# Redesigning a Minibinder Against Holo-[Acyl-Carrier-Protein] Synthase

The target is a bacterial holo-[acyl-carrier-protein] synthase.

Target sequence: MKAWTTMIIGIGTDIIEIERIAKSHRQYGNKFLTRIFTQEEIRYAMAKKNPYPSLAVRFAAKEALIKATREGKFHNFDWLEAAIDTQNNGVPHFRFQNALARFLENATVHVSLSHSQHYAAATVVIEKI

Starting binder: SEASEAERERDRERIRRKLDELRSAEPGDRPYRFEVDGETLEARSTREYIVLLEVALEVLDDQ

Predicted starting complex, target first:
């Protein structure tokens, strides 16, 4: 038996100004946040002195994920079906639920997050055996 | 007031039309601007723009 081979079936990246997330939160409050972020994600970000880098990078991660799934033509993306979970070691990891979880059940999804003072970025790679 | 409600109803209609348009279109990474209730909504992607319009519509419906 040959060693297994993985294929990259999608890649996506996204960059966003952190201030755009902050502005939307100032304008619309919790109505904005709860459309995009799970309660766990909000709780994590709001525990920080400045929550906006954490919120912005999670937004970028979900945008990057959408871009990475386009080749598979996933329909009806719901922002709340994906969440970034930071394990005890601080490494970001996606959790999925509902239709998105079923779509990705046989794939490995990698995510990398970064931010500077003003910008947040995320890259997502989807692999399948 | 009746004038303010008329303005809100016009804004709701504008938002509904834009949402229908965006939901039918191919998503993209491009700037969007929308003026409602004296505020400017700015977005960089179709999906971000849809979220902001849905929230704006919800706020107008609560008034």
């Amino acid at each position: 038996m040959k060693a297994w081979t993985t294929m990259i079936i999608g890649i996506g990246t996204d960059i966003i100004e952190i201030e755009r997330i902050a502005k939307s939160h100032r304008q619309y409050g919790n109505k904005f946040l709860t459309r995009i972020f799970t309660q766990e994600e909000i709780r994590y970000a709001m525990a920080k002195k400045n929550p906006y880098p954490s919120l912005a990078v999670r937004f970028a991660a979900k945008e990057a994920l959408i871009k990475a799934t386009r080749e598979g033509k996933f329909h009806n993306f719901d922002w709340l079906e994906a969440a970034i979970d930071t394990q005890n070691n601080g490494v970001p990891h996606f959790r999925f639920q509902n239709a998105l979880a079923r779509f990705l059940e046989n794939a490995t999804v990698h995510v990398s997050l970064s931010h500077s003072q003003h910008y947040a970025a995320a890259t997502v790679v989807i692999e399948k055996i | 007031s009746e004038a303010s409600e008329a303005e809100r109803e016009r804004d709701r209609e504008r938002i509904r039309r834009k949402l229908d348009e965006l939901r039918s279109a191919e998503p993209g990474d491009r700037p969007y601007r929308f003026e409602v209730d004296g505020e400017t909504l700015e977005a960089r992607s179709t999906r971000e723009y849809i979220v902001l319009l849905e929230v704006a519509l919800e706020v107008l419906d609560d008034q």

The structures and the outcomes below were all computed; nothing was measured in an assay, so every verdict is a prediction.

## 1. L52->E

The complex formed by the target and the binder bearing L52->E was likely much looser than with the template, meaning the best design so far, here the starting binder. L52 sits on the binder's second helix, where its greasy side chain lay against the target's F32. The model could not place the glutamate variant with confidence, so its new contacts are unknown. A plausible reason is that a charged side chain is a poor partner for an aromatic ring. The template kept L52.

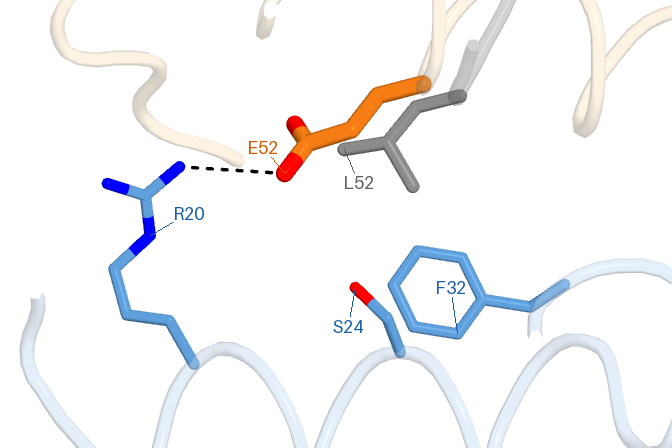
L52->E in close-up, with the old side chain in gray, the new one in orange, and the target's R20, S24 and F32 in blue. The close-ups each come from a single predicted structure, whose polar contacts are dashed; the description keeps to bonds found in a majority of the models.

## 2. L52->A

For L52->A, predicted binding to the target was much lower. The position is the same, but this edit kept the side chain nonpolar and only shortened it. In the template, L52 covered the target's F32; for A52 the model gave no pose reliable enough to read. Alanine probably offers too little surface to cover the ring. L52 stayed in place.

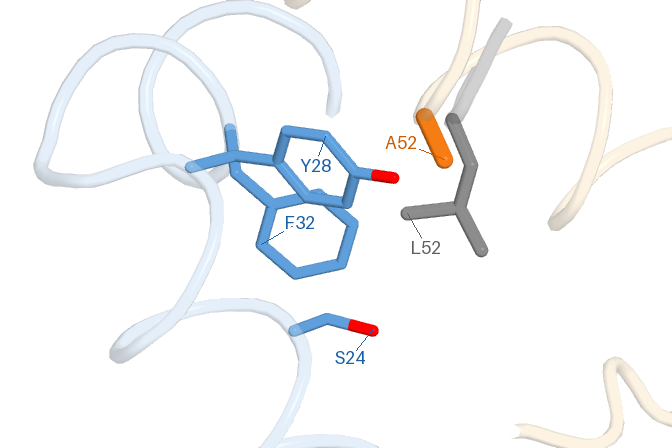
L52->A in close-up, with the target's S24, Y28 and F32.

## 3. D29->Q/A43->L/R47->H

If the binder was given D29->Q/A43->L/R47->H, it would likely bind the target much worse. D29, in a loop, formed a salt bridge with the target's K67 but also sat near the acidic D14 and E63. A43, on the second strand, only grazed R20. R47, on the second helix, lay against I66 and F77. The variant's pose was too uncertain to show what replaced these contacts. Losing the long, charged arginine may have hurt, but three edits moved together and none can be singled out. The template was unchanged.

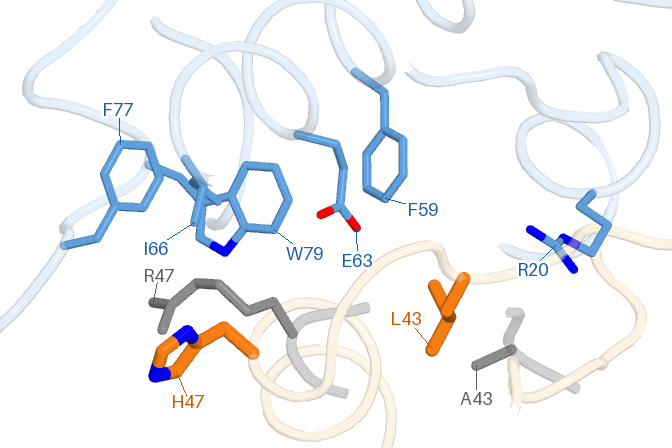
R47->H and A43->L laid onto the earlier design's pose, with the target's R20, F59, E63, I66, F77 and W79.

## 4. E58->D

When E58->D was applied, contact with the target was expected to persist at about the same strength. E58, on the second helix, packed against the target's K31 and formed salt bridges with K31 and R35. The shorter D58 kept only the salt bridge with R35. Nearby, V55 gained contact with F32 while V51 lost it. Aspartate carries the same negative charge, which may be why so little changed. With no gain predicted, the template kept E58.

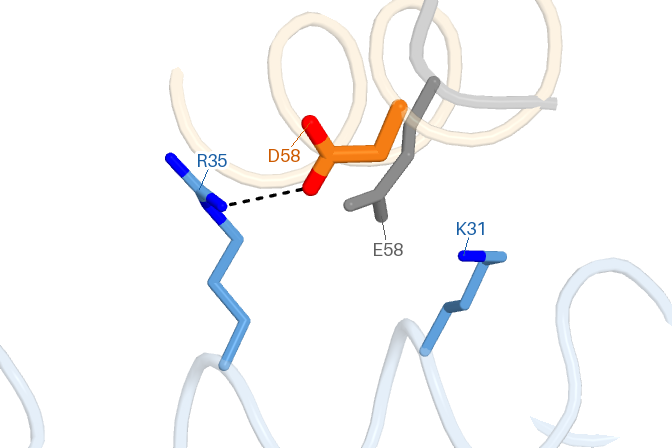
E58->D in close-up, with the target's K31 and R35.

## 5. D29->N/V59->E/D62->E

The complex formed by the target and the binder bearing D29->N/V59->E/D62->E was likely far tighter than with the template. In the loop, N29 gave up the salt bridge with the target's K67, but also the negative charge that had sat near D14 and E63. On the second helix, V59 had packed against Y28 and K31; E59 kept only Y28. E62 preserved the salt bridge that D62 had made with K31. Elsewhere, R47 gained contact with W79, while V55 lost R35 and E58 lost its salt bridge with K31.

Less repulsion around position 29 may have helped, but the three edits were never separated, so the credit is shared. N29, E59 and E62 were all carried into the new template.

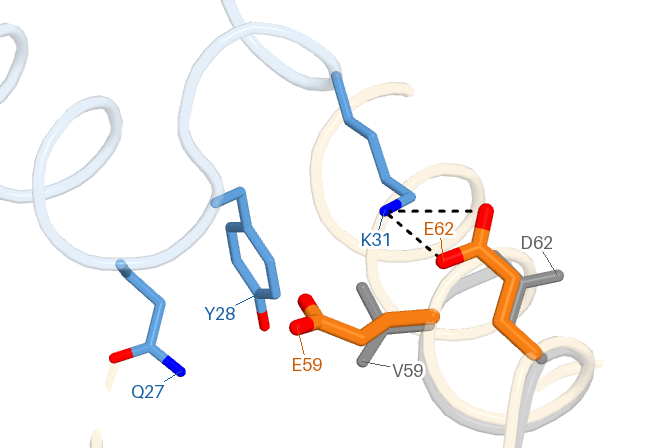
V59->E and D62->E in close-up, with the target's Q27, Y28 and K31.

## 6. V51->I

For V51->I, predicted binding to the target was lower. V51, on the second helix, touched the target's F32, R35, I36 and W79 in the new template. I51 kept R35, I36 and W79 but lost F32. Both side chains are nonpolar, so the extra bulk of isoleucine may be what fitted less well. V51 was retained.

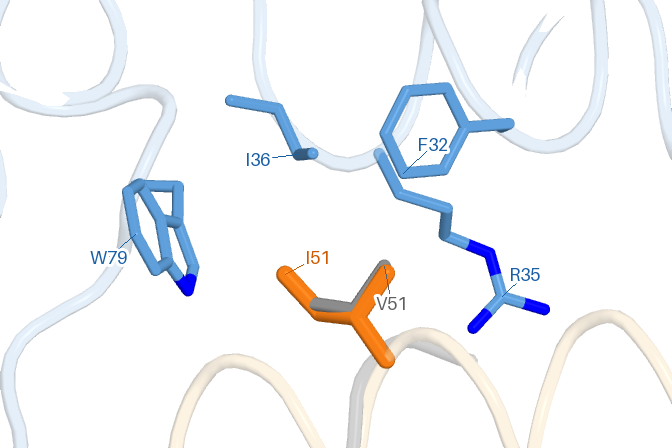
V51->I in close-up, with the target's F32, R35, I36 and W79.

## 7. N29->K/E48->N/E62->Y

If the binder was given N29->K/E48->N/E62->Y, it would likely bind the target much worse. N29 had only brushed K67. E48, on the second helix, formed a salt bridge with the target's R20 and packed against F59, despite having the acidic E63 nearby. E62, on the same helix, held K31 through a salt bridge. The new arrangement could not be modelled with confidence. Two acidic side chains facing basic target residues were removed at once, a likely cost, though the blame cannot be divided. The template stood.

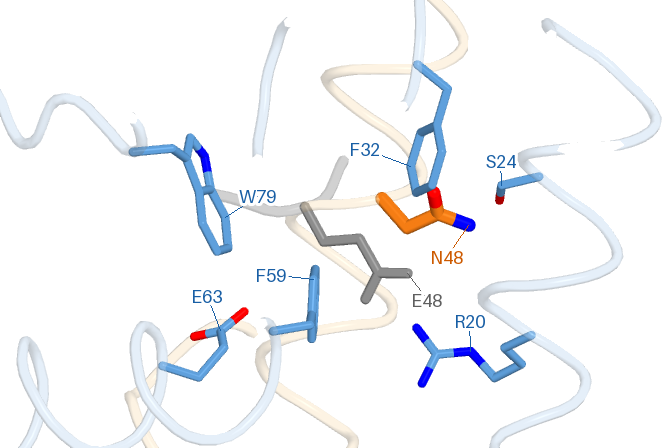
E48->N laid onto the earlier design's pose, with the target's R20, S24, F32, F59, E63 and W79.

## 8. V51->T/V55->A/E59->V

When V51->T/V55->A/E59->V was applied, the binder's hold on the target was expected to weaken greatly. All three positions lie on the second helix. V51 touched the target's F32, R35, I36 and W79; V55 lay against Y28 and K31; E59 also packed on Y28. No dependable pose emerged for the variant. Placing a polar threonine among largely nonpolar neighbors is one possible fault, but the edits were made together and the result does not judge any of them alone. None was kept.

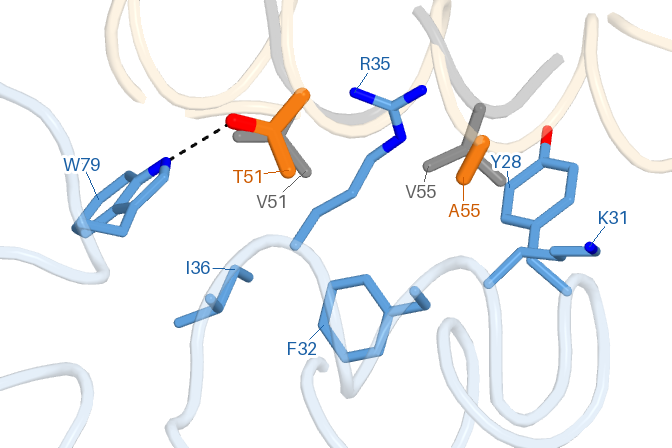
V51->T and V55->A in close-up, with the target's Y28, K31, F32, R35, I36 and W79.

## 9. E42->T/L52->Y/E58->L

The complex formed by the target and the binder bearing E42->T/L52->Y/E58->L was likely much looser than with the template. Here the pose was readable. On the second strand, E42 had barely met the target's R20, whereas T42 made a hydrogen bond to it through its backbone. On the second helix, Y52 kept F32 and added S24 and Y28, including a hydrogen bond to S24. L58 still packed on K31 but lost E58's salt bridge with R35.

V36 also gained Q27 and Y28, and E39 gained K23, while L41 lost Y28. New contacts alone therefore did not bring a better prediction. The loss of two negative charges near basic target residues may have outweighed them, but the edits were not tested apart here. The template did not change.

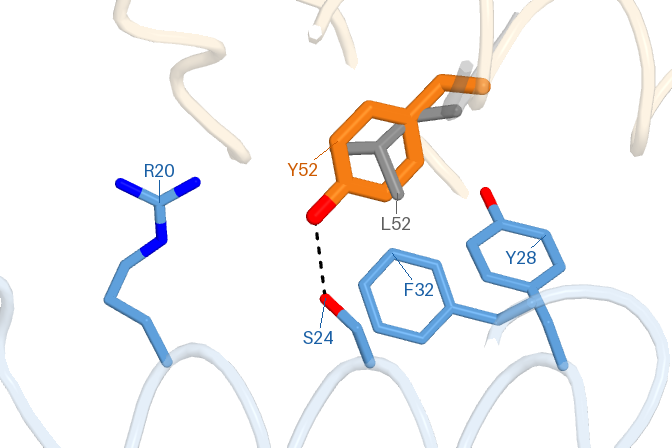
L52->Y in close-up, with the target's R20, S24, Y28 and F32.

## 10. E48->Q

For E48->Q, predicted binding to the target was much lower. This single edit kept nearly the same size and shape but removed the charge. E48 had a salt bridge with the target's R20 and packed against F59, with E63 close by. Q48 could not be placed reliably. The likeliest reason is the lost charge pairing with R20, which seems to matter more than any relief from E63. E48 remained.

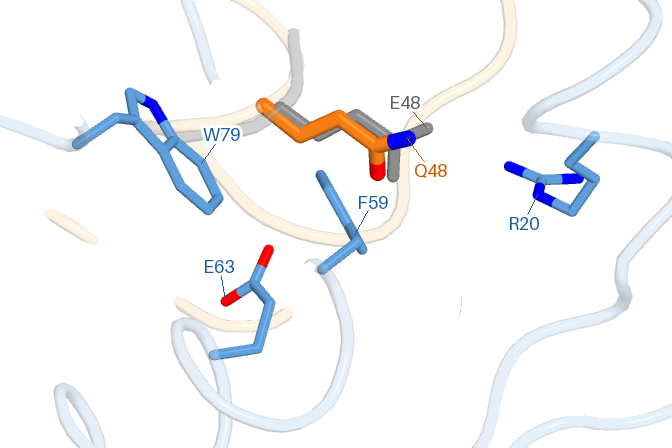
E48->Q in close-up, with the target's R20, F59, E63 and W79.

## 11. E39->I/E48->N/E59->R

If the binder was given E39->I/E48->N/E59->R, it would likely bind the target much worse. E39, on the second strand, made only slight contact with the target's Q27. On the second helix, E48 paired with R20 and packed on F59, and E59 lay against Y28. The variant's contacts could not be resolved. All three edits removed a negative charge from a binder facing several basic residues, which may explain the fall, though their shares are unknown. The template stayed as it was.

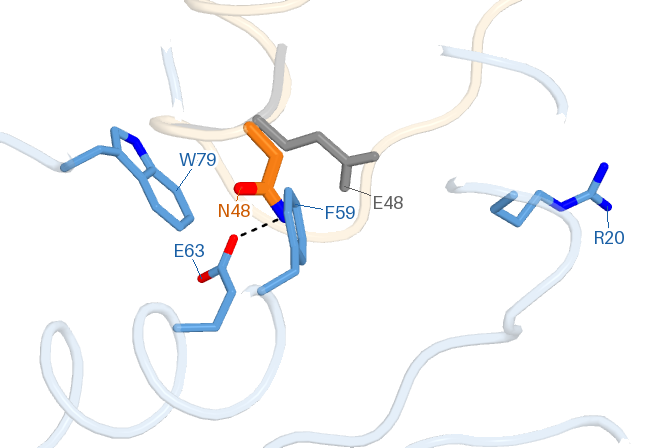
E48->N in close-up, with the target's R20, F59, E63 and W79.

## 12. E42->Q

When E42->Q was applied, the binder's hold on the target was expected to weaken greatly. E42 sits on the second strand and only skimmed the target's R20; Q42 did just the same. The contacts therefore do not explain the size of the drop. The one clear chemical difference is the missing negative charge, which may have favored the basic R20 even without close contact. E42 was kept.

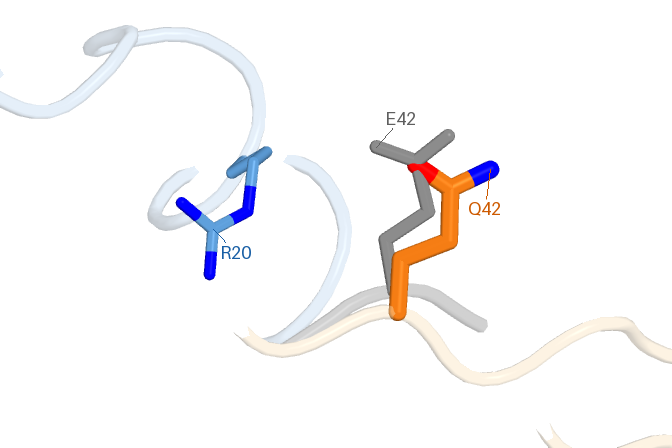
E42->Q in close-up, with the target's R20.

## 13. L52->S

The complex formed by the target and the binder bearing L52->S was likely much looser than with the template. This returned to the helix position that covers the target's F32, now with a side chain both small and polar. The model offered no pose firm enough to interpret. Serine probably gives the ring neither the surface nor the greasy character that leucine does. L52 stayed.

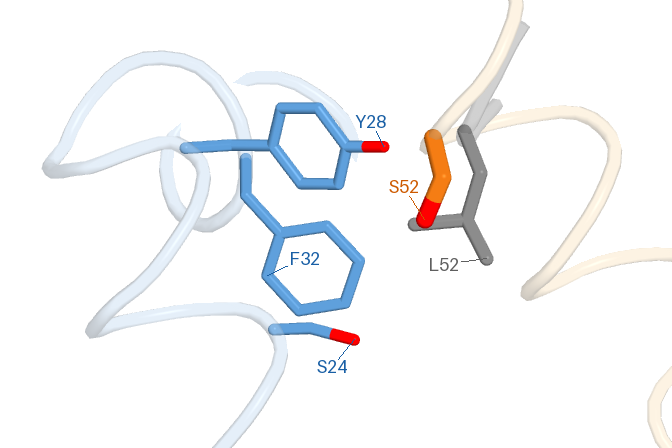
L52->S in close-up, with the target's S24, Y28 and F32.

## 14. L52->F

For L52->F, predicted binding to the target was much lower. F52 still lay against F32 and also reached S24 and Y28, while L41 gained K23. In exchange, S45 lost its hydrogen bond to E63 and V51 lost F32. The larger, rigid ring may have disturbed its neighbors, so that added contact at one position came at a cost nearby. The template kept leucine.

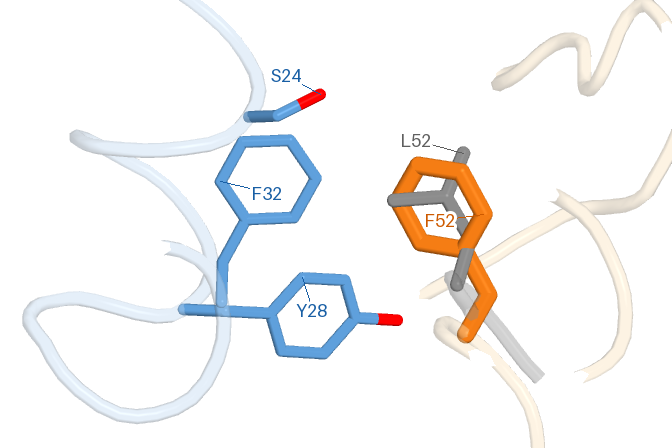
L52->F in close-up, with the target's S24, Y28 and F32.

## 15. E39->K

If the binder was given E39->K, it would likely bind the target better. E39, on the second strand, had barely reached the target's Q27. K39 packed against both Q27 and Y28, and the neighboring T40 gained a backbone hydrogen bond to Q27. Lysine's long side chain probably covers more of this patch, and the edit also removes a negative charge that had no basic partner in the model. K39 joined the template.

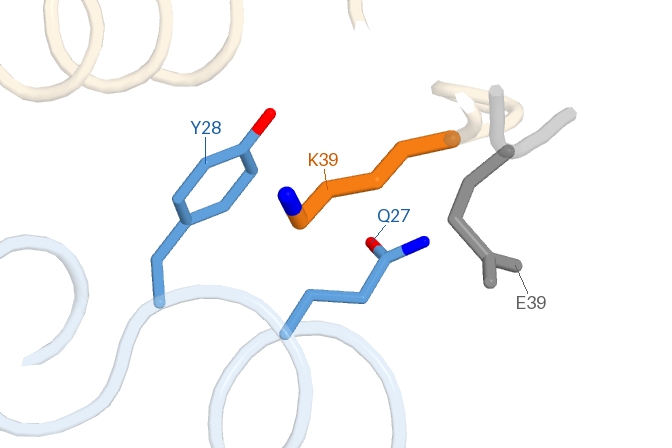
E39->K in close-up, with the target's Q27 and Y28.

## 16. N29->S/E54->R/E58->W

When N29->S/E54->R/E58->W was applied, contact with the target was expected to weaken greatly. N29 had touched K67 and E71 only lightly. On the second helix, E54 formed a salt bridge with the target's R35, and E58 packed against K31. The new side chains could not be placed with confidence. Putting arginine where glutamate had faced R35 sets like charges together, a probable fault, although the other two edits may have contributed. The template was untouched.

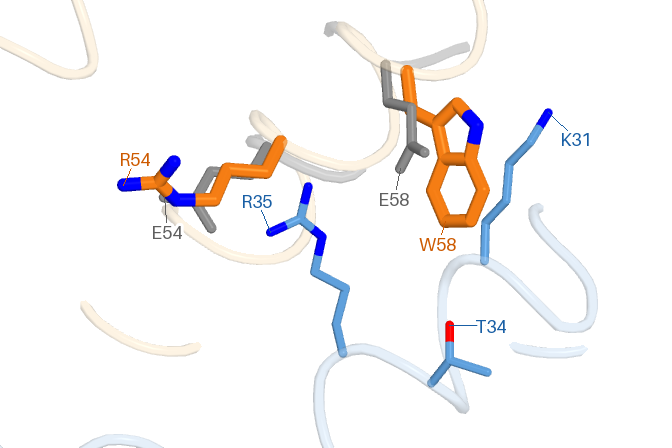
E58->W and E54->R in close-up, with the target's K31, T34 and R35.

## 17. K39->S/L52->D/V55->I

The complex formed by the target and the binder bearing K39->S/L52->D/V55->I was likely much looser than with the template. K39 had packed on Q27 and Y28, L52 on F32, and V55, on the second helix, on Y28, K31 and R35. The variant's pose was unreliable. A charged aspartate against F32 is a likely problem, in keeping with L52->E, but the other edits cannot be cleared. All three template residues were kept.

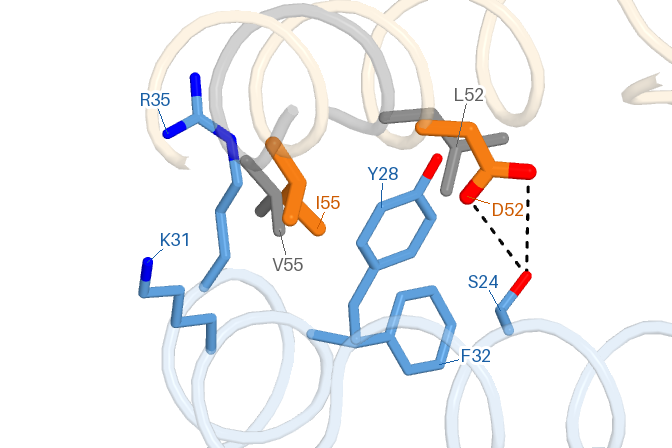
V55->I and L52->D in close-up, with the target's S24, Y28, K31, F32 and R35.

## 18. V55->A

For V55->A, predicted binding to the target was higher. V55 had touched the target's Y28, K31 and R35; A55 kept the first two and let go of R35. Nearby, E59 gained contact with K31. The smaller side chain may have eased crowding along the helix. V55->A had also appeared in design 8, but there it came with two other edits; here it stood alone. A55 was carried forward.

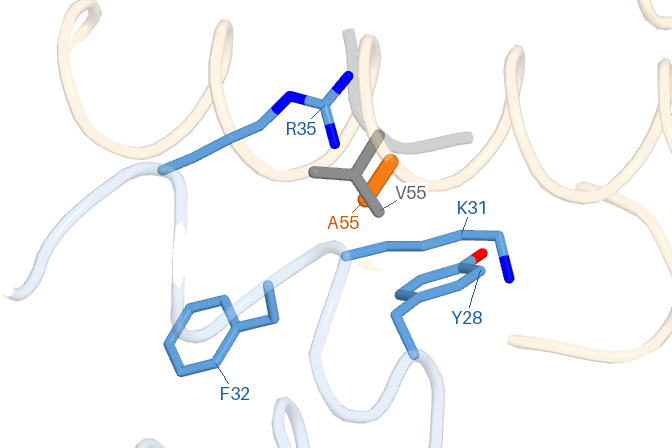
V55->A in close-up, with the target's Y28, K31, F32 and R35.

## The best design

The best design overall was the one from design 18. It differs from the starting binder by D29->N, E39->K, V55->A, V59->E and D62->E, and its predicted binding was far better.

Best binder: SEASEAERERDRERIRRKLDELRSAEPGNRPYRFEVDGKTLEARSTREYIVLLEAALEELDEQ

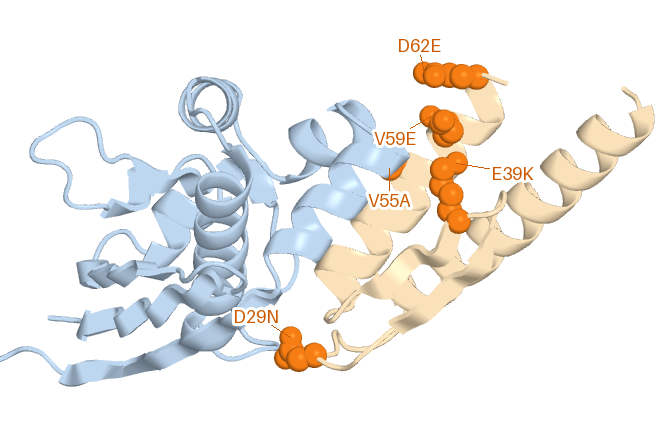
The whole final complex, with the target in pale blue, the binder in pale orange, and the side chains that differ from the start as orange spheres.

## What this target wants from a binder

The predictions favor a second helix that pairs a small greasy core with acidic side chains. At position 52, leucine against the target's F32 was the firmest requirement: glutamate, alanine, serine and phenylalanine each fell far behind when tested alone. At 51, valine was preferred to isoleucine. At 55, alanine beat valine in the one clean comparison.

Around that core, the target presents R20, K23, K31 and R35, and negative charge suits them. E48 pairs with R20, and even glutamine in its place was predicted to be much worse. E42 also looks worth keeping, though its contacts explain this less well. At 58, aspartate served about as well as glutamate. E54 and E62 form salt bridges with R35 and K31, but their replacements were tried only alongside other edits.

Acid is not wanted everywhere. At 39, lysine over Q27 and Y28 was favored over glutamate. Asparagine at 29 and glutamate at 59 arrived in a shared gain, so their separate worth is unproven.

What to avoid, on these predictions, is a polar, shortened or aromatic side chain at 52, extra bulk at 51, and the loss of negative charge at 42 or 48. Extra contacts are not a reliable guide by themselves: phenylalanine at 52 touched more of the target and was still predicted to bind far less well.